Side-chain replacements in a minibinder against an AraC effector-binding domain

Target, an AraC effector-binding domain-containing protein from Bacillaceae: MSEQISTAVEPKVVKKSNFKVVGTYCQTMMDERNVKIPRLMERFHTSKLHEVKNRINRPCSIGMFVDPPNWNEDTESFYWIAAVEVDSYEKIPQDMITKTIPAHTYAVIEYDPSVHDFDPYPYLHKWIKEKGYTPVDGFGFEVYHPYTGSKTKYSLYLPIE

Starting minibinder, 63 residues: NNEPIDPAEFRQKQLDAGISESAREYLRYALEAGGTPEFIRRVYEVQKQSAKEEREARARNGQ

Predicted complex (target, then binder):
Amino acid sequence: MSEQISTAVEPKVVKKSNFKVVGTYCQTMMDERNVKIPRLMERFHTSKLHEVKNRINRPCSIGMFVDPPNWNEDTESFYWIAAVEVDSYEKIPQDMITKTIPAHTYAVIEYDPSVHDFDPYPYLHKWIKEKGYTPVDGFGFEVYHPYTGSKTKYSLYLPIE
Amino acid sequence: NNEPIDPAEFRQKQLDAGISESAREYLRYALEAGGTPEFIRRVYEVQKQSAKEEREARARNGQ
Repeated sequence: MSEQISTAVEPKVVKKSNFKVVGTYCQTMMDERNVKIPRLMERFHTSKLHEVKNRINRPCSIGMFVDPPNWNEDTESFYWIAAVEVDSYEKIPQDMITKTIPAHTYAVIEYDPSVHDFDPYPYLHKWIKEKGYTPVDGFGFEVYHPYTGSKTKYSLYLPIE
Repeated sequence: NNEPIDPAEFRQKQLDAGISESAREYLRYALEAGGTPEFIRRVYEVQKQSAKEEREARARNGQ
């Protein structure tokens, strides 16, 4: 049997109800993302998240992309949100945003950048199509358990139908 | 480049610095999850400075 199997993680399908997040964001072009996103994530996890008092599901946090409609990655920016889940929007810090995510079904893969040698995004997109699901465009998110820097393992959630 | 963190010694440093309970909880989880000493110390330094600024603001305002 080939050694390829020993590092692979089989994706799965998960239903999630709606949920609320609070956090901070940046807007970035694809060619700037490797500077802007780590900067946002560092600031959020070292400082800003500690201001959120009604956080739930500790110690998890979220990194979420949000694309504009019919996004052209060569010419248009997208948003990245660093966030934590909350049970209500009471007492949200003034400089933070709120976002409620509607219920969706997701394809999910567990990814560890210290062990895995593939890009989980194209890998999971391919798996979604091979299984006969329809990807839902426009957003997706990573869940950290907790975030510990740029090499943090995470669960990648991509919405499907 | 950074030495390993002794959890008990590090917890005491956090308490001495006046770091919030929320931030101390986060530091504990990050350490248990295998976060690098460099990352853990960066969180600590930011939170130590935040606690210092909060104390200084209170002393100026008499509150």

The site on the target comprises a helical stretch (E42, H45, T46, S47, L49, H50), a neighbouring loop (K53, R55, R58, P59) and another loop from H145 to G149. The binder meets it with helices 2 and 3. All structures and binding effects here come from computation, not measurement. Each candidate is made from and compared with the parent, the best design so far.

The first candidate changes S to E at position 50 of the binder, in helix 3, where the serine has no lasting contact with the target. Predicted affinity decreases sharply, and the starting design remains the parent. No reliable bound pose emerges, and the original contacts do not explain the loss.

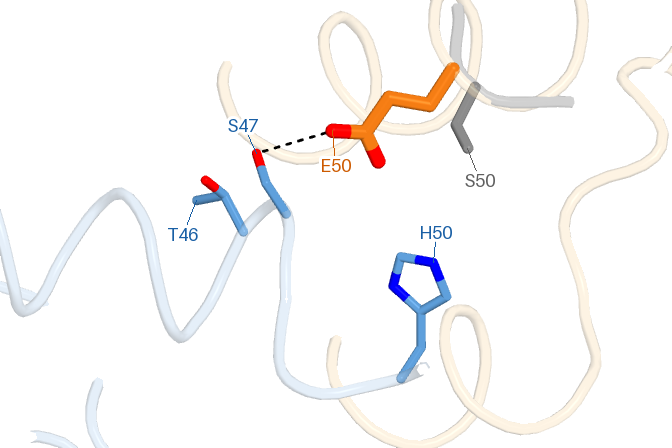
S to E at position 50, with the old side chain in gray, the new one in orange, and target T46, S47 and H50 in blue. The close-ups each come from a single predicted structure, whose polar contacts are dashed; the text goes by what most predictions agree on, which may be fewer bonds.

Next come F to T at position 39 and R to H at position 42, both in helix 3. F39 rests against target Y147, T148 and G149, while R42 forms a salt bridge with target E42. The candidate ranks far lower and is dropped. Its placement is uncertain; losing the aromatic surface, the charge pair or both could be responsible.

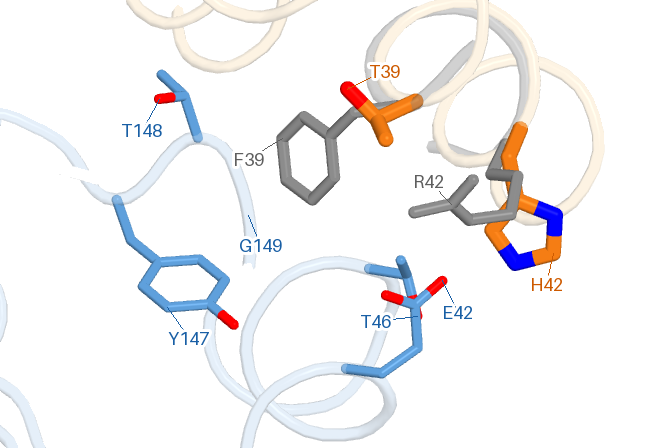
F to T at position 39 and R to H at position 42, laid onto the parent's pose, with target E42, T46 and Y147 to G149.

G to A at position 35 adds a methyl group to a binder loop residue that only grazes target T148. Computed binding goes down, so the parent stands. The model finds no dependable pose. Alanine may restrict the loop in a way that this parent's surrounding side chains do not compensate for.

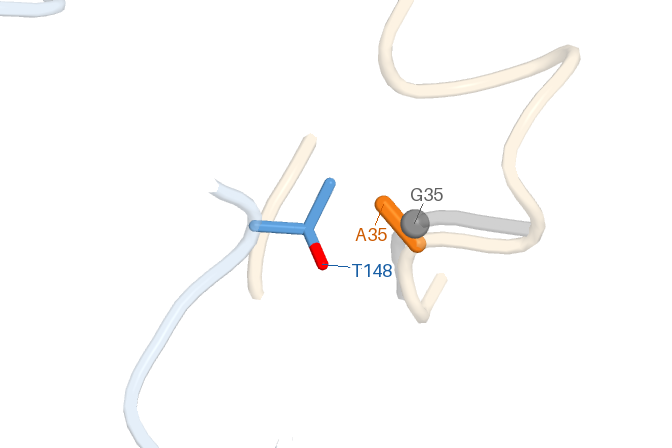
G to A at position 35, beside target T148.

V to S at position 43 alters a helix 3 residue that lies against target T46. This candidate underperforms in silico by a wide margin, and valine stays. The complex is poorly defined, but a small polar serine probably cannot cover the threonine's methyl group as valine can.

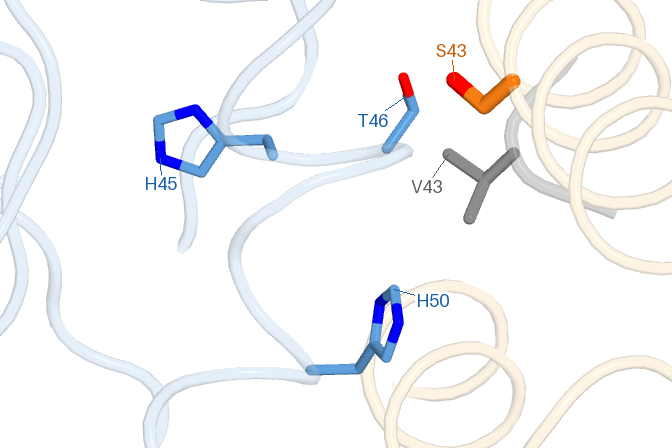
V to S at position 43, with target H45, T46 and H50.

Y to E at position 29, in helix 2, is paired with G to A at position 35. The tyrosine leans on target P59, and the glycine brushes target T148. The pair ranks lower and is not kept. There is no trustworthy pose, and since A35 alone also ranks lower, the glutamate's share is unclear.

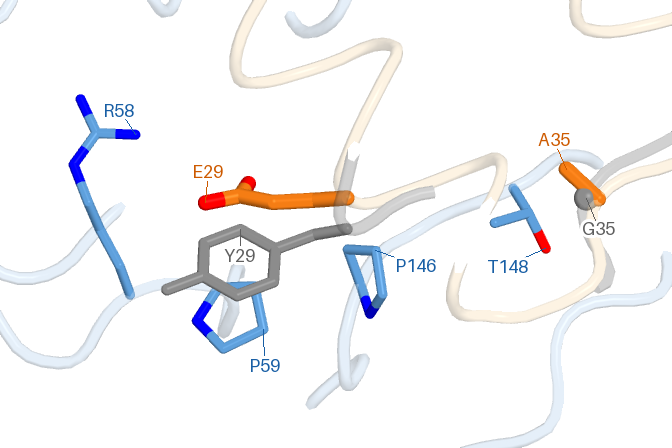
Y to E at position 29 and G to A at position 35, with target R58, P59, P146 and T148.

Y to Q at position 26 replaces a helix 2 tyrosine that sits against target H45 and H50 and hydrogen bonds to the backbone of target Y147. A large decrease in predicted affinity follows, leaving the parent unchanged. The candidate cannot be placed with confidence. Glutamine can hydrogen bond, but presumably lacks the ring's breadth and reach.

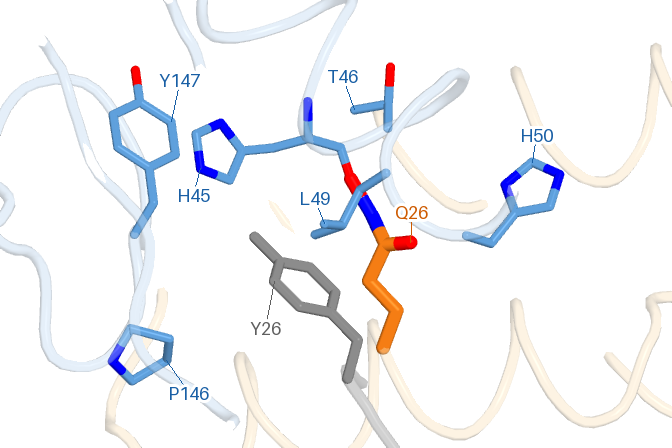
Y to Q at position 26, with target H45, T46, L49, H50, P146 and Y147.

Another candidate combines Y to E at position 29 with Y to F at position 44. Y29 contacts target P59, whereas Y44, in helix 3, has no steady partner on the target. Computed binding goes down steeply, and both tyrosines stay. No clear pose results. Lost packing on the proline may matter, though an effect of F44 within the binder is also possible.

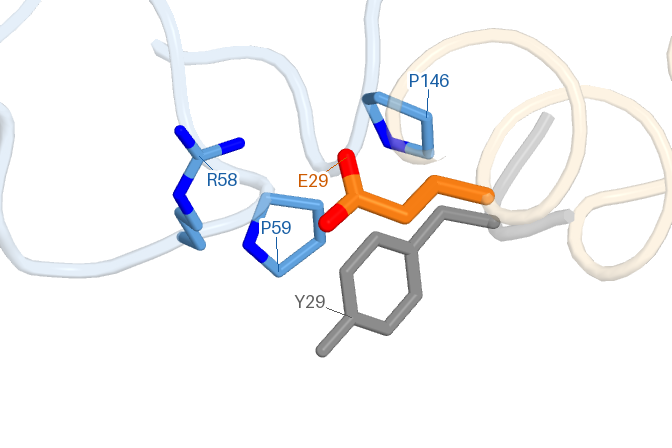
Y to E at position 29, with target R58, P59 and P146.

A to N at position 23 puts a larger, polar side chain where helix 2 meets target H50. It ranks far below the parent and is set aside. With no settled pose to inspect, a tentative reading is that the histidine approaches too closely to leave room for an amide.

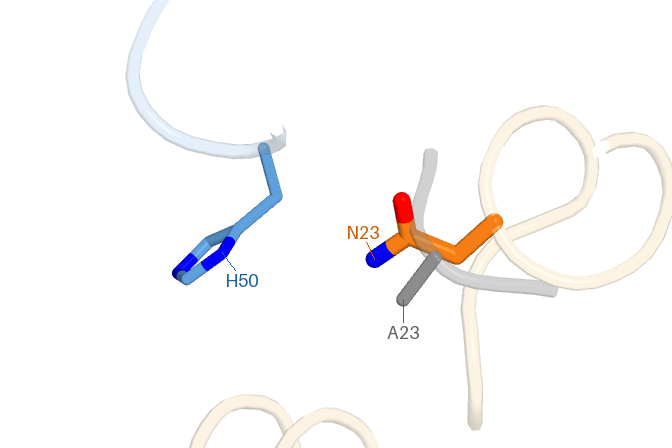
A to N at position 23, beside target H50.

G to A at position 35 now comes with Q to K at position 49. G35 lightly touches target T148, and binder Q49, in helix 3, makes no persistent target contact. The candidate underperforms in silico and is dropped. Its pose is unresolved, and the result resembles that of A35 alone, with no sign that lysine compensates.

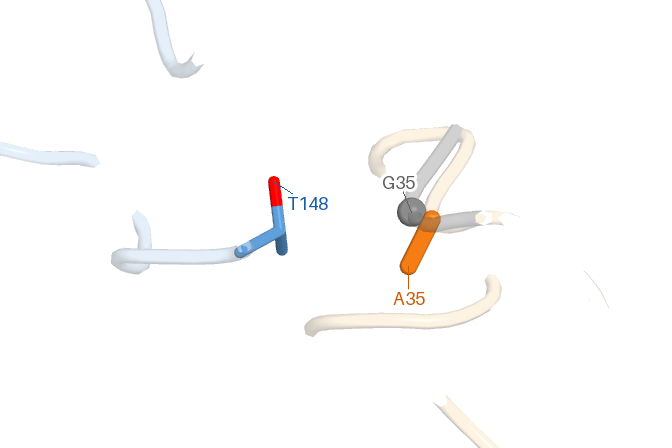
G to A at position 35, with target T148.

A to L at position 30, in helix 2, is combined with G to A at position 35. A30 only skims target P146 and T148, and G35 skims the same threonine. Predicted affinity increases greatly, and this candidate becomes the parent. Both L30 and A35 now pack against target T148, suggesting that added nonpolar bulk fills a gap beside that loop. As A35 alone ranks lower, leucine makes the difference in this pair, but whether it needs the alanine is untested.

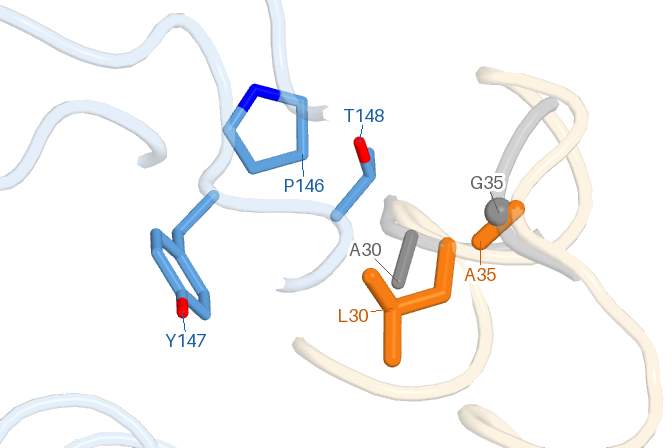
A to L at position 30 and G to A at position 35, with target P146, Y147 and T148.

On this parent, Y to E at position 29 exchanges the ring that contacts target P59 for a carboxylate. The candidate strongly outperforms the parent in silico and takes its place, carrying E29, L30 and A35 forward. E29 forms salt bridges with target R55 and R58 and lies against R58 and P59.

Nearby contacts shift too. The backbone of binder A23 gains a hydrogen bond to target H50, and L30 moves from target T148 to P146. Y26 stops packing against target H45 and switches its hydrogen bond from the backbone of Y147 to that of H45. Charge pairing is the likely benefit. Since the earlier E29 candidates rank lower, it may pay off only once L30 helps seat the helix.

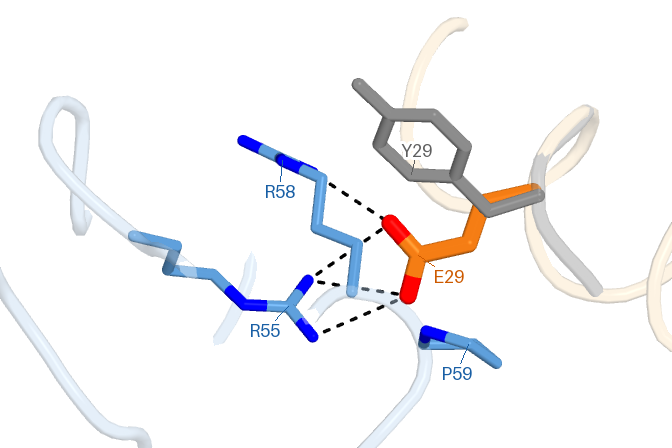
Y to E at position 29, with the old binder laid onto the new pose beside target R55, R58 and P59.

S to D at position 22 and E to N at position 29 move a negative charge along helix 2. S22 hydrogen bonds to target H50, and E29 pairs with target R55 and R58. Computed binding goes down, so neither replacement is kept. D22 forms a salt bridge with target R58, N29 retains only target P59, and Y26 returns toward its earlier contacts. The new charge pair apparently does not make up for those lost.

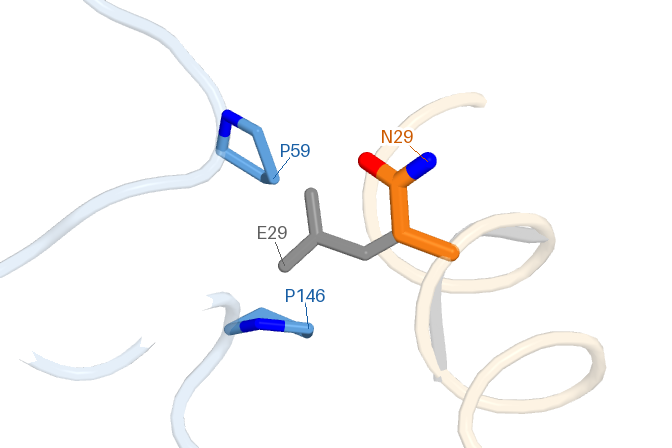
E to N at position 29, with the old binder laid onto the new pose beside target P59 and P146.

F to Y at position 39 and V to I at position 43 each enlarge a helix 3 side chain. Both old residues touch target T46, and F39 also meets target Y147 and T148. This candidate ranks lower, and the parent holds. I43 keeps target T46 but Y39 loses it, while hydrogen bonds disappear from binder T36 to target T148 and from Y26 to target H45. Extra bulk at either position may nudge the binder out of register.

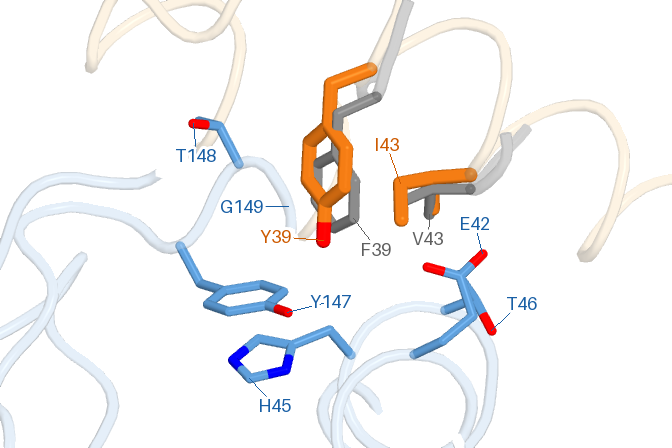
F to Y at position 39 and V to I at position 43, with target E42, H45, T46 and Y147 to G149.

E to Y at position 25 accompanies Q to Y at position 47. In this parent E25 scarcely reaches target R58, while Q47 hydrogen bonds to target H50 and the backbone of target T46. Predicted affinity decreases substantially, and the pair is dropped. Y25 lies against target R58, and Y47 rests on target T46 and bonds to the backbone of H45. However, binder positions 22, 23 and 47 all lose their hydrogen bonds to target H50, which plausibly outweighs the added packing.

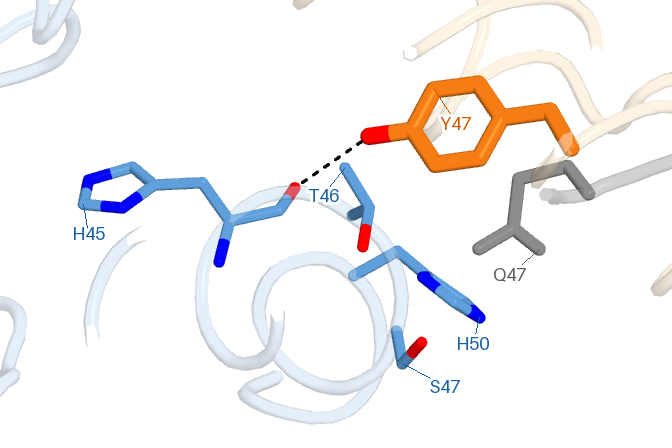
Q to Y at position 47, with target H45, T46, S47 and H50.

Y to Q at position 26 is combined with V to L at position 46. Y26 bonds to the backbone of target H45 and touches target L49; binder V46 sits against target T46 and S47. The candidate underperforms heavily in silico and is not carried forward. Q26 keeps the tyrosine's contacts, but L46 loses target S47. S22 and A23 also lose their hydrogen bonds to target H50, and E29 its salt bridge to target R55. The ring may help position helix 2, though the leucine could contribute to the loss.

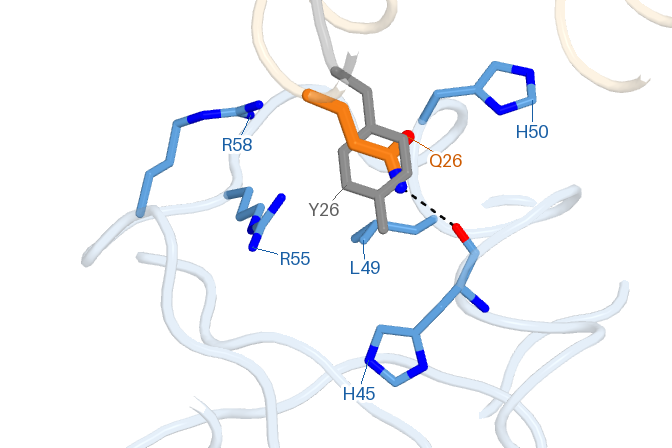
Y to Q at position 26, with target H45, L49, H50, R55 and R58.

The next replacements are L to Y at position 30 and F to Y at position 39. L30 contacts target P146, and F39 spans target T46, Y147 and T148. Computed binding goes down a long way, leaving the parent in place. No credible pose is found. The space beside this target loop may be too tight for larger side chains or unable to satisfy their hydroxyls.

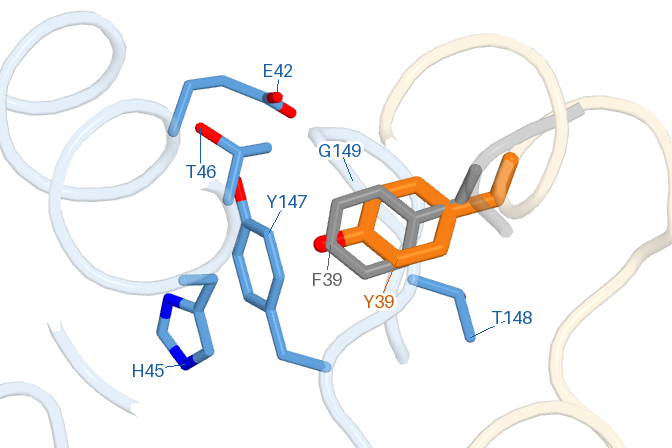
F to Y at position 39, with target E42, H45, T46 and Y147 to G149.

S to D at position 22 is joined by T to E at position 36. S22 bonds to target H50, while T36, in the binder's loop, packs against target T148 and hydrogen bonds to it through backbone and side chain. Predicted affinity decreases, and the parent is retained. D22 keeps a bond to target H50 and adds a salt bridge to target R58, but E36 makes no lasting contact, and A23 and Y26 lose hydrogen bonds. Releasing the target loop may cost more than aspartate returns.

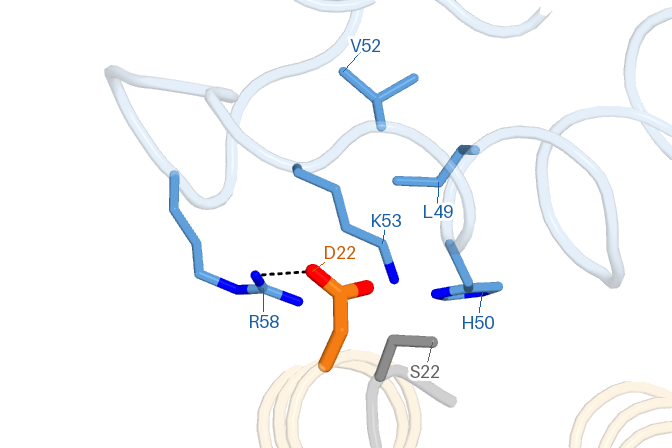
S to D at position 22, with target L49, H50, V52, K53 and R58.

S to H at position 20 changes a binder loop residue in marginal contact with target H50. The ranking is essentially unchanged, so the parent stays. H20 has no steady target partner, consistent with a position at the edge of the site. The hydrogen bonds from A23 to target H50 and from Y26 to target H45 disappear, suggesting that neither is decisive.

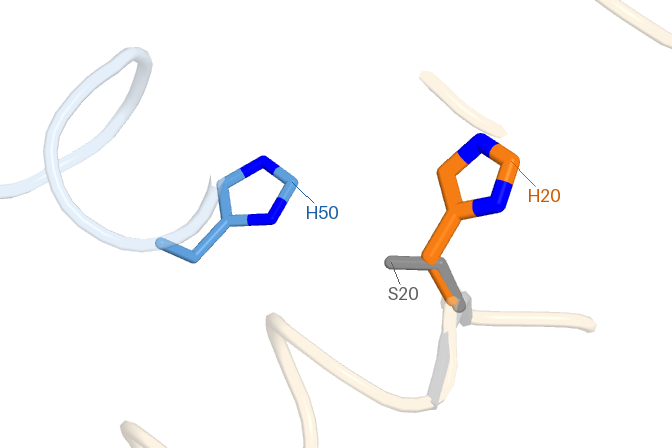
S to H at position 20, beside target H50.

S to D at position 22 and A to V at position 23 alter neighbours that both hydrogen bond to target H50, the alanine through its backbone while also packing against the histidine. The candidate ranks much lower and is dropped. Its bound arrangement is uncertain. Crowding by valine would fit the result for asparagine here and the milder losses of the other D22 candidates, but V23 is not tested alone.

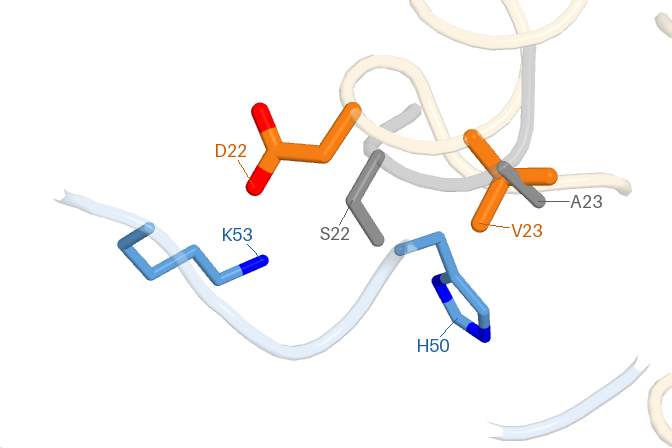
S to D at position 22 and A to V at position 23, laid onto the parent's pose, with target H50 and K53.

The best design of the series carries Y to E at position 29, A to L at position 30 and G to A at position 35. It ranks far higher than the start, and its interface is predicted with confidence.

Final minibinder: NNEPIDPAEFRQKQLDAGISESAREYLRELLEAGATPEFIRRVYEVQKQSAKEEREARARNGQ

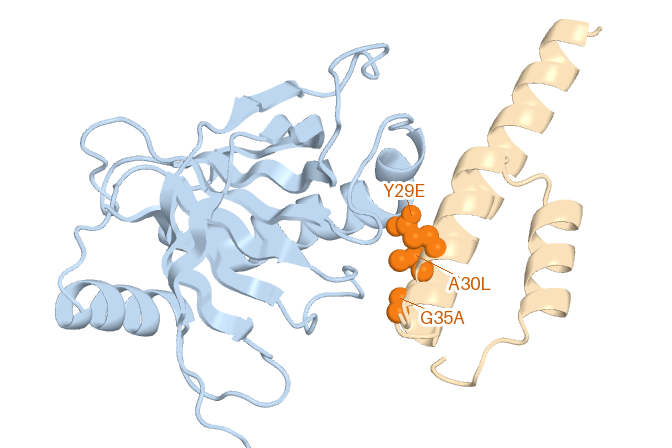
The whole final complex, with the target in pale blue, the binder in pale orange, and side chains that differ from the start as orange spheres.

Against this target, the predictions favor nonpolar packing beside the P146 to T148 loop together with an acidic side chain facing R55 and R58. On the binder, that means leucine at position 30, accompanied here by alanine at 35, and glutamate at 29, which is favored only with that pair in place. Binder A33 touches target P59 and P146, while T36 and F39 hold the region around target T148.

Along the target's helical stretch, the predictions favor a small residue at binder position 23 and tyrosine at 26, with S22 and Q47 as polar partners for target H50. Compact valines at binder positions 43 and 46 cover target T46, and binder R42 pairs with target E42.

The predictions disfavor larger side chains at binder position 23, glutamine at 26, serine at 43 and glutamate at 50. Candidates with aspartate at 22, glutamate at 36, threonine at 39 or tyrosine at 30, 39 or 47 also rank lower, although each of these is seen only alongside another replacement. Added contacts do not raise computed binding in the candidates that give up the binder's hold on target R55 or its hydrogen bonds to target T148.